The target was a GIY-YIG nuclease family protein from a Patescibacteria bacterium.

Target sequence: MYFVYLLKLVNRKIYTGSTPDIKHRIKEHKLGKCKATKDFRPVKLIWCCIFPKRLQARRFENYLKTGSGQAFRNKRLICN

Starting antibody Fv, with heavy chain (HC) and light chain (LC) each numbered sequentially: VH: QVQLQESGAEVMKPGASVKISCKATGYTFTNYTMEWVKQRPGHGLEWIGEIYLSKGSTYYNEKFKGKATFTADTSSNTAYMQLSSLTSEDSAVYYCARSRRGTFYWGQGTTLTVSS VL: DIELTQSPATLSVTPGDSVSLSCRASQSGIGMQHWYQQKSHESPRLLIKYATFRTSGIPSRFSGSGSGTDFTLSINSVETEDFGMYFCQQLLDLSDTFGGGTKLEIK

Predicted starting complex, target first:
Amino acid sequence: MYFVYLLKLVNRKIYTGSTPDIKHRIKEHKLGKCKATKDFRPVKLIWCCIFPKRLQARRFENYLKTGSGQAFRNKRLICN
Amino acid sequence: QVQLQESGAEVMKPGASVKISCKATGYTFTNYTMEWVKQRPGHGLEWIGEIYLSKGSTYYNEKFKGKATFTADTSSNTAYMQLSSLTSEDSAVYYCARSRRGTFYWGQGTTLTVSS
Amino acid sequence: DIELTQSPATLSVTPGDSVSLSCRASQSGIGMQHWYQQKSHESPRLLIKYATFRTSGIPSRFSGSGSGTDFTLSINSVETEDFGMYFCQQLLDLSDTFGGGTKLEIK
Repeated sequence: MYFVYLLKLVNRKIYTGSTPDIKHRIKEHKLGKCKATKDFRPVKLIWCCIFPKRLQARRFENYLKTGSGQAFRNKRLICN
Repeated sequence: QVQLQESGAEVMKPGASVKISCKATGYTFTNYTMEWVKQRPGHGLEWIGEIYLSKGSTYYNEKFKGKATFTADTSSNTAYMQLSSLTSEDSAVYYCARSRRGTFYWGQGTTLTVSS
Repeated sequence: DIELTQSPATLSVTPGDSVSLSCRASQSGIGMQHWYQQKSHESPRLLIKYATFRTSGIPSRFSGSGSGTDFTLSINSVETEDFGMYFCQQLLDLSDTFGGGTKLEIK
């Protein structure tokens, strides 16, 4: 199992990542062990999905980081 | 074959300390996290904390800070939990569990009885 | 801290019945929730991981559903081997949280 996830940062921006171990990875973010997010804590896991293959997760993560992927994410994945 | 063998049942007096062992076989000990869980009748399962065996770092449930201390001996593939200042509230079954990718593989449990 | 409330505390059924066990979280989670079975004098056994994914070797009569704060374990056509305790677990925060359990017993 491979996870693609979104974190809401304290500056209201969305961080996109992927991991084979969501529990451990989220703890690392929250404990300040991730350079990309350590200065924007507290962070909140706001969305995730699961892929059977690593390549599928990596492709979707990369898509969500594009301009069109961010628009899709904001309209479809994190609408409250 | 993965196995977690915990130490045998313990009967202790209030105020004492006890050290419960969890010997791991069948996998690379330092590649996983060891979790500790308390079970009392009527209270369900309570997560005590974990030790990341690759780095030796520990994280405790706030409720158990000062009560539980985790150590490990990588030469014997054994994790330990020490419980201090025992009271009757500490009477329970204690599990170790190997954790990888958020899933637990459980030991058989160690029964601790604290009585005066 | 996340609190998990399981209901009902006890569920008395006849083999062949279909049942649903509830786990409710005090805060919204994102599917990072597991279900365990524990029979008398045994350690817990993982049934369902991440709310919906059946563990290898678990019969298809077991299924998990839910998101947010409400999670359900369903057992279609209960068998005599299914009686015992069922616990939910939430992995959303820095610490793990378990529910109080539901006892599935023969009527």

All structures and outcomes here were predicted rather than measured, and real binding may differ.

The first design made the change LC G31->L in CDR-L1 and ranked far higher than the start. Glycine, with no side chain, had made no lasting contact, whereas leucine rested against target C48 and I50. Covering this nonpolar patch probably explained the gain, which came despite a lost salt bridge between HC E50 and target K23. This design became the baseline.

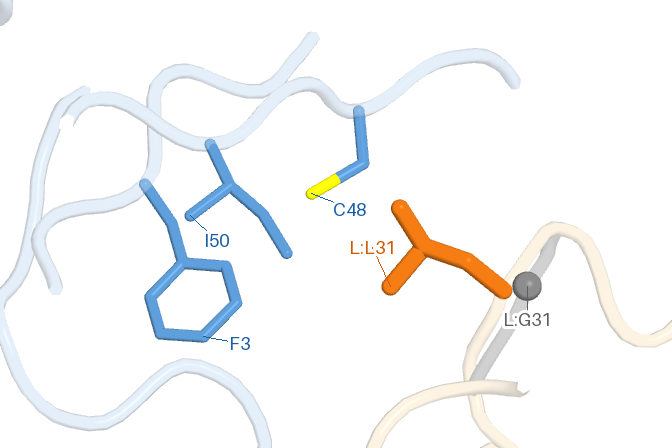
LC G31->L with target F3, C48 and I50, showing the old residue in gray, the new in orange and the target's in blue. Only one of the repeated predictions is pictured each time, with dashes for its possible hydrogen bonds; the description keeps to bonds found in a majority of the models.

HC F104->Y in CDR-H3 together with LC Y50->E in CDR-L2 was predicted to be very harmful. HC F104 had only grazed target K23, but the LC Y50 ring had covered target M1, F3, I22 and I50. The variant could not be placed reliably on the target. A carboxylate facing those hydrophobic residues was a plausible cause, though neither change was tried alone. Both were dropped.

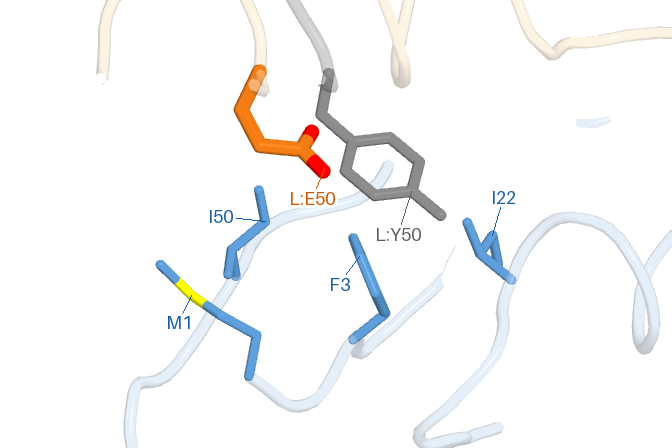
LC Y50->E with target M1, F3, I22 and I50.

With LC I30->V in CDR-L1, the design ranked lower than the baseline. Isoleucine had touched target L45, I46 and C48, and valine kept these neighbours and added W47, so its own contacts did not explain the drop. Nearby, LC L92 lost its backbone hydrogen bond to target K30, perhaps because the shorter side chain let the loops settle differently. Isoleucine stayed.

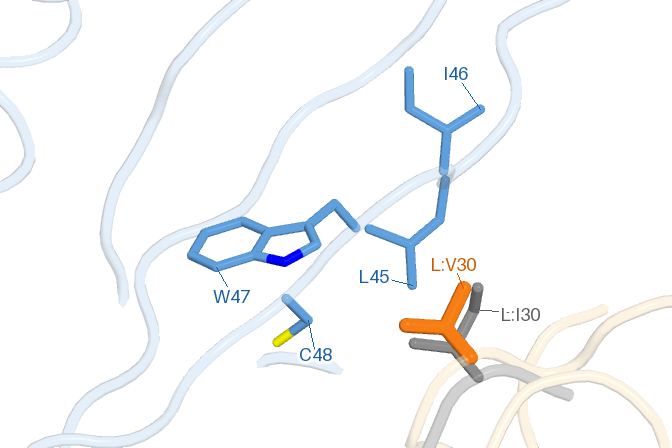
LC I30->V with target L45, I46, W47 and C48.

For LC L94->E and LC D96->Q, both in CDR-L3, the predicted effect was strongly negative. LC L94 had lain against target K27, K30 and L31, with a backbone hydrogen bond to K27, while LC D96 had formed a salt bridge with target K23. No dependable binding arrangement emerged. Putting a charge into a nonpolar contact or removing one from a salt bridge could each have been responsible, and the pair was discarded.

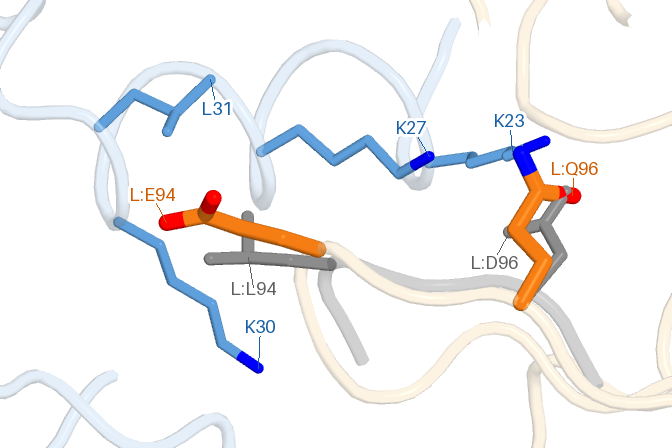
LC L94->E and LC D96->Q, overlaid on the earlier design's pose, with target K23, K27, K30 and L31.

A design combining LC L92->Y and LC D93->G in the same loop ranked far lower and was set aside. In the baseline, LC L92 touched target L45 and made a backbone hydrogen bond to target K30, which also paired with LC D93. The variant's position was too uncertain to read contacts from. The bulk of tyrosine, the missing charge or the flexibility of glycine may have unsettled the loop.

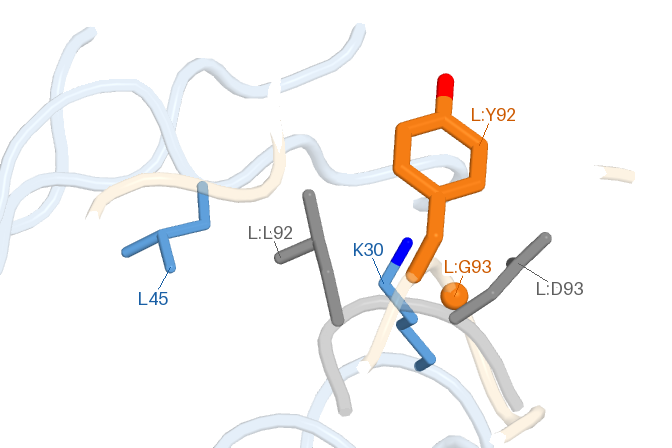
LC L92->Y and LC D93->G with target K30 and L45.

On its own, LC L94->Q was predicted to be very harmful. Leucine's fit against target K27, K30 and L31 gave way to a complex with no trustworthy geometry. Glutamine is similar in size and offers the same backbone, which suggested that the site needed a nonpolar side chain. Lysines are charged only at their tips, and their hydrocarbon stems can make good partners for leucine. LC L94 was retained.

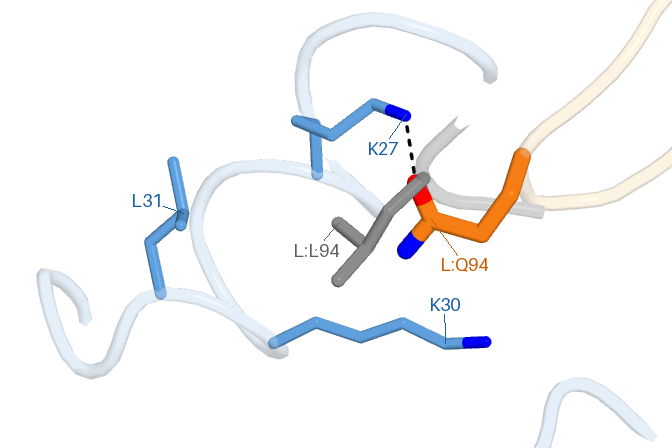
LC L94->Q with target K27, K30 and L31.

Pairing LC Y50->M with LC L94->D had a strongly negative predicted effect. Methionine removed the flat ring that had met target M1, F3, I22 and I50, and aspartate replaced the leucine beside target K27, K30 and L31. The new contacts could not be established. The result fitted a poor tolerance for polar residues at LC 94, leaving methionine's share unknown. The baseline stood.

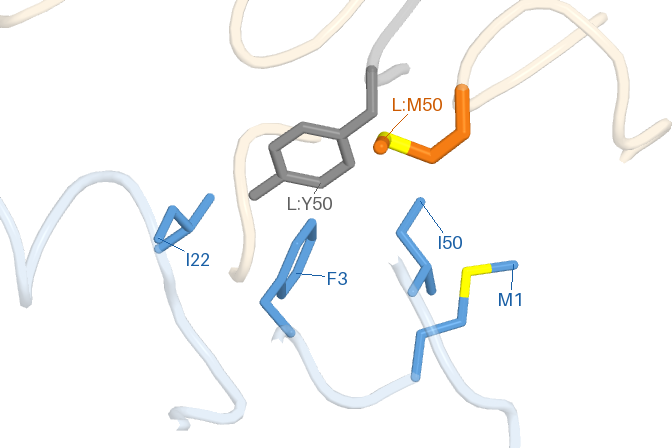
LC Y50->M with target M1, F3, I22 and I50.

The design carrying LC I30->N and LC L92->V ranked far lower. Asparagine exchanged isoleucine's nonpolar contacts with target L45, I46 and C48 for a hydrogen bond to the L45 backbone. Valine lost both leucine's contact with target L45 and its backbone bond to K30. New polar links, from HC E50 to target K23 and HC R101 to target P20, apparently could not make up for the lost packing. Neither change was kept.

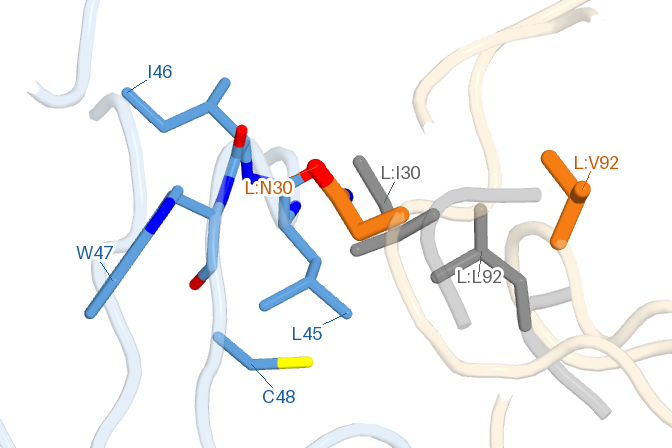
LC I30->N and LC L92->V with target L45, I46, W47 and C48.

HC Y52->E in CDR-H2 and LC D96->E in CDR-L3 were together predicted to be helpful. HC E52 kept tyrosine's contact with target H24 and added a hydrogen bond to it, although it sat near the like charge of target E28. The longer LC E96 bridged to target K27 as well as K23, and HC E50 regained its salt bridge with K23. Better pairing with this basic helix was a likely reason, though the credit could not be divided. This became the baseline.

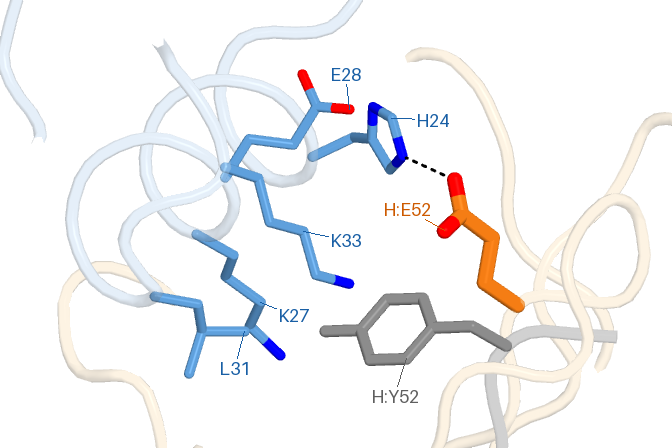
HC Y52->E with target H24, K27, E28, L31 and K33.

HC Y59->H in CDR-H2 with LC L94->I was predicted to be harmless, ranking about level with the baseline. Histidine touched target L31 as tyrosine had. Isoleucine kept the backbone bond to target K27 and the packing against K30 and L31, though not against K27. This supported the idea that LC 94 needed a sizeable hydrophobic side chain. With no clear gain, the baseline was unchanged.

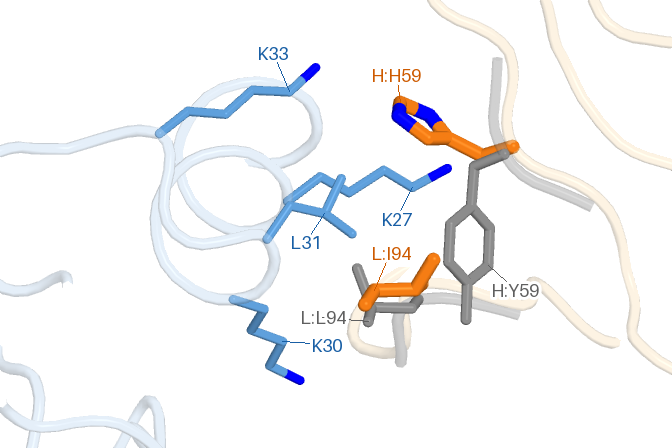
LC L94->I and HC Y59->H with target K27, K30, L31 and K33.

The predicted effect of HC G102->R in CDR-H3 was strongly negative. Glycine had only brushed target D21, and with arginine no credible complex was obtained, so contacts offered little explanation. A large cation may have been crowded, or repelled by target K23 and K27, or the loop may have needed glycine's backbone freedom. Glycine remained.

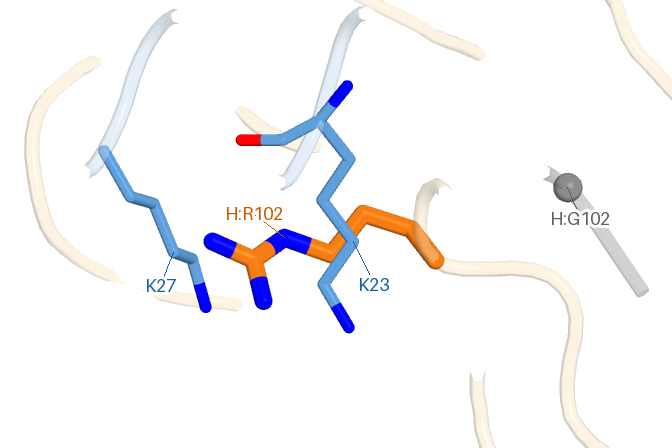
HC G102->R, overlaid on the earlier design's pose, with target K23 and K27.

With LC L91->G and LC D93->E in CDR-L3, the design ranked far lower and was not kept. Both new residues made backbone hydrogen bonds to target K23, and LC E93 formed a salt bridge with target K30, which aspartate had only skimmed in this baseline. However, target K23 lost its packing against leucine and its salt bridges to HC E35 and HC E50. Opening the pocket around that lysine probably outweighed the new bonds.

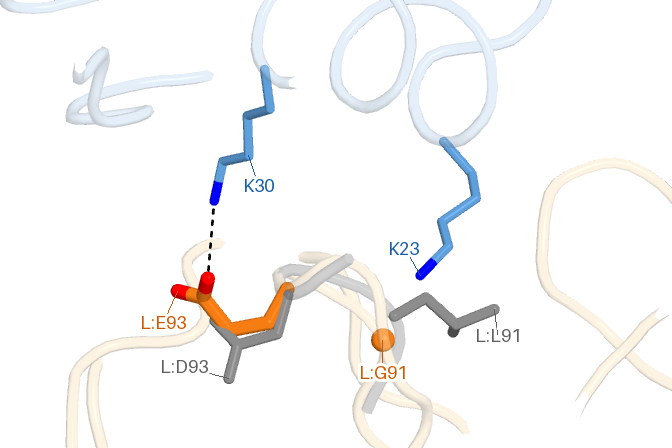
LC L91->G and LC D93->E with target K23 and K30.

LC L92->I combined with LC L94->A was predicted to be very harmful. The leucines had contacted target L45, K27, K30 and L31 and made backbone bonds to the lysines, whereas the variant had no reliable docking position. Alanine was perhaps too small, and isoleucine, which branches close to the backbone, may have fitted poorly at LC 92. Both leucines stayed.

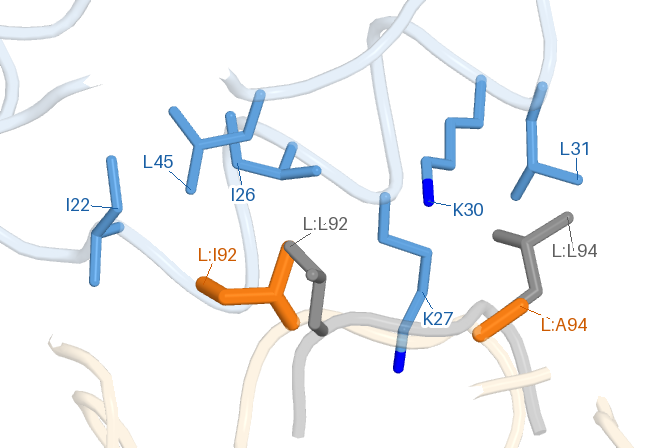
LC L92->I and LC L94->A with target I22, I26, K27, K30, L31 and L45.

HC S57->E in CDR-H2 ranked lower than the baseline. Serine had scarcely reached target K33, while glutamate formed a salt bridge with it and HC Y59 added a hydrogen bond. Meanwhile, HC E52 lost its hold on target H24, and LC L94 lost its backbone bond to target K27. The new bridge may have drawn the antibody away from more useful contacts, and serine was kept.

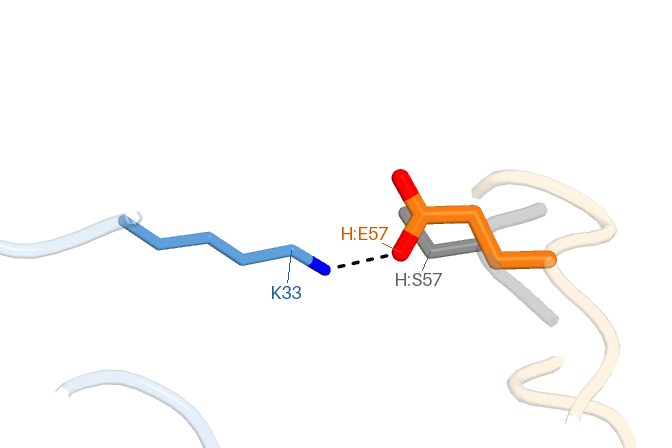
HC S57->E with target K33.

For HC T33->S in CDR-H1 with LC Y50->K, the predicted effect was strongly negative. Serine came just within reach of target H24, where threonine had made no stable contact. Lysine gave up tyrosine's packing against target M1, F3 and I22 and only grazed M1 and I50, while HC R101 let go of target P20 and D21. A charge replacing the ring on this hydrophobic patch seemed the likelier cause. The pair was dropped.

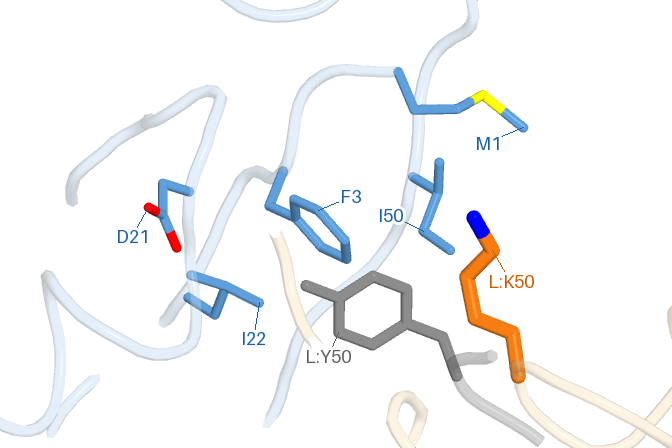
LC Y50->K with target M1, F3, D21, I22 and I50.

The design with HC N31->D in CDR-H1 and HC F104->V in CDR-H3 ranked higher and became the baseline. HC 31 had no lasting target contact before or after, and valine gave up phenylalanine's contact with target K23. Elsewhere, HC T33 settled against target H24, and HC E50 left target K27 to hydrogen bond with H24 in place of HC E52, which now lay near the like charge of target D21. These mixed shifts did not clearly explain the gain, which may have been indirect.

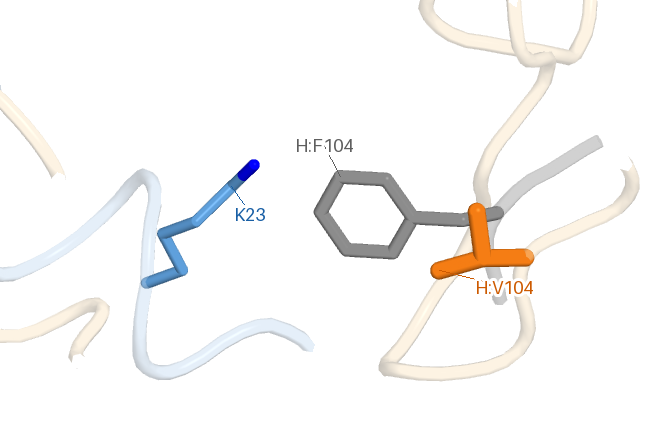
HC F104->V with target K23.

HC T33->S alone was predicted to be harmless, with about the same rank as the baseline. Without threonine's methyl group, contact with target H24 became marginal. HC E50 recovered its salt bridge to target K27, while LC D93 and LC L94 lost their backbone bonds to that lysine. Gains and losses appeared to cancel, and threonine stayed.

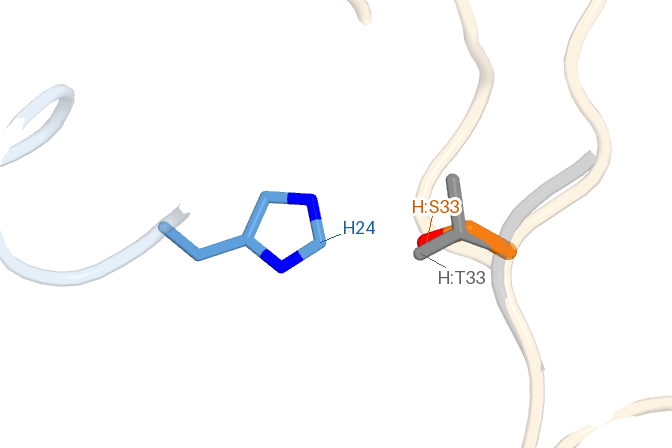
HC T33->S with target H24.

The best design overall carried LC G31->L, LC D96->E, HC N31->D, HC Y52->E and HC F104->V. It ranked far higher than the start, and its interface was predicted with confidence.

Final sequence: VH: QVQLQESGAEVMKPGASVKISCKATGYTFTDYTMEWVKQRPGHGLEWIGEIELSKGSTYYNEKFKGKATFTADTSSNTAYMQLSSLTSEDSAVYYCARSRRGTVYWGQGTTLTVSS VL: DIELTQSPATLSVTPGDSVSLSCRASQSGILMQHWYQQKSHESPRLLIKYATFRTSGIPSRFSGSGSGTDFTLSINSVETEDFGMYFCQQLLDLSETFGGGTKLEIK

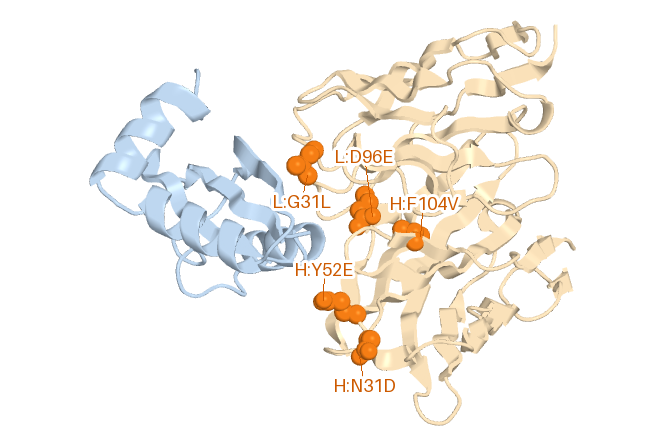
The whole final complex, with the target pale blue, the binder pale orange and side chains that differ from the start as orange spheres.

The predictions favored a binder that covered the target's hydrophobic patch, formed by M1, F3, I22, L45 to C48 and I50. Aliphatic side chains at LC I30, L31 and L92 and aromatic rings at LC Y50 and F53 did this work, and leucine at LC 31 gave the clearest gain from a single change. Along the target's helix, they favored acids alongside nonpolar support. HC E35, HC E50 and LC E96 paired with target K23 while LC L91 lay against it, and LC E96 and LC D93 paired with target K27 and K30 respectively. LC 94 did best as leucine or isoleucine, and HC T33, E50 and E52 surrounded target H24.

The predictions argued against a polar residue at LC 94, a smaller one at LC 30 and arginine at HC 102. On the weaker evidence of paired changes, they also disfavored a charge at LC 50 and trimming the leucines at LC 91, 92 or 94. An added salt bridge, such as that from glutamate at HC 57, was not favored when it came at the expense of established contacts.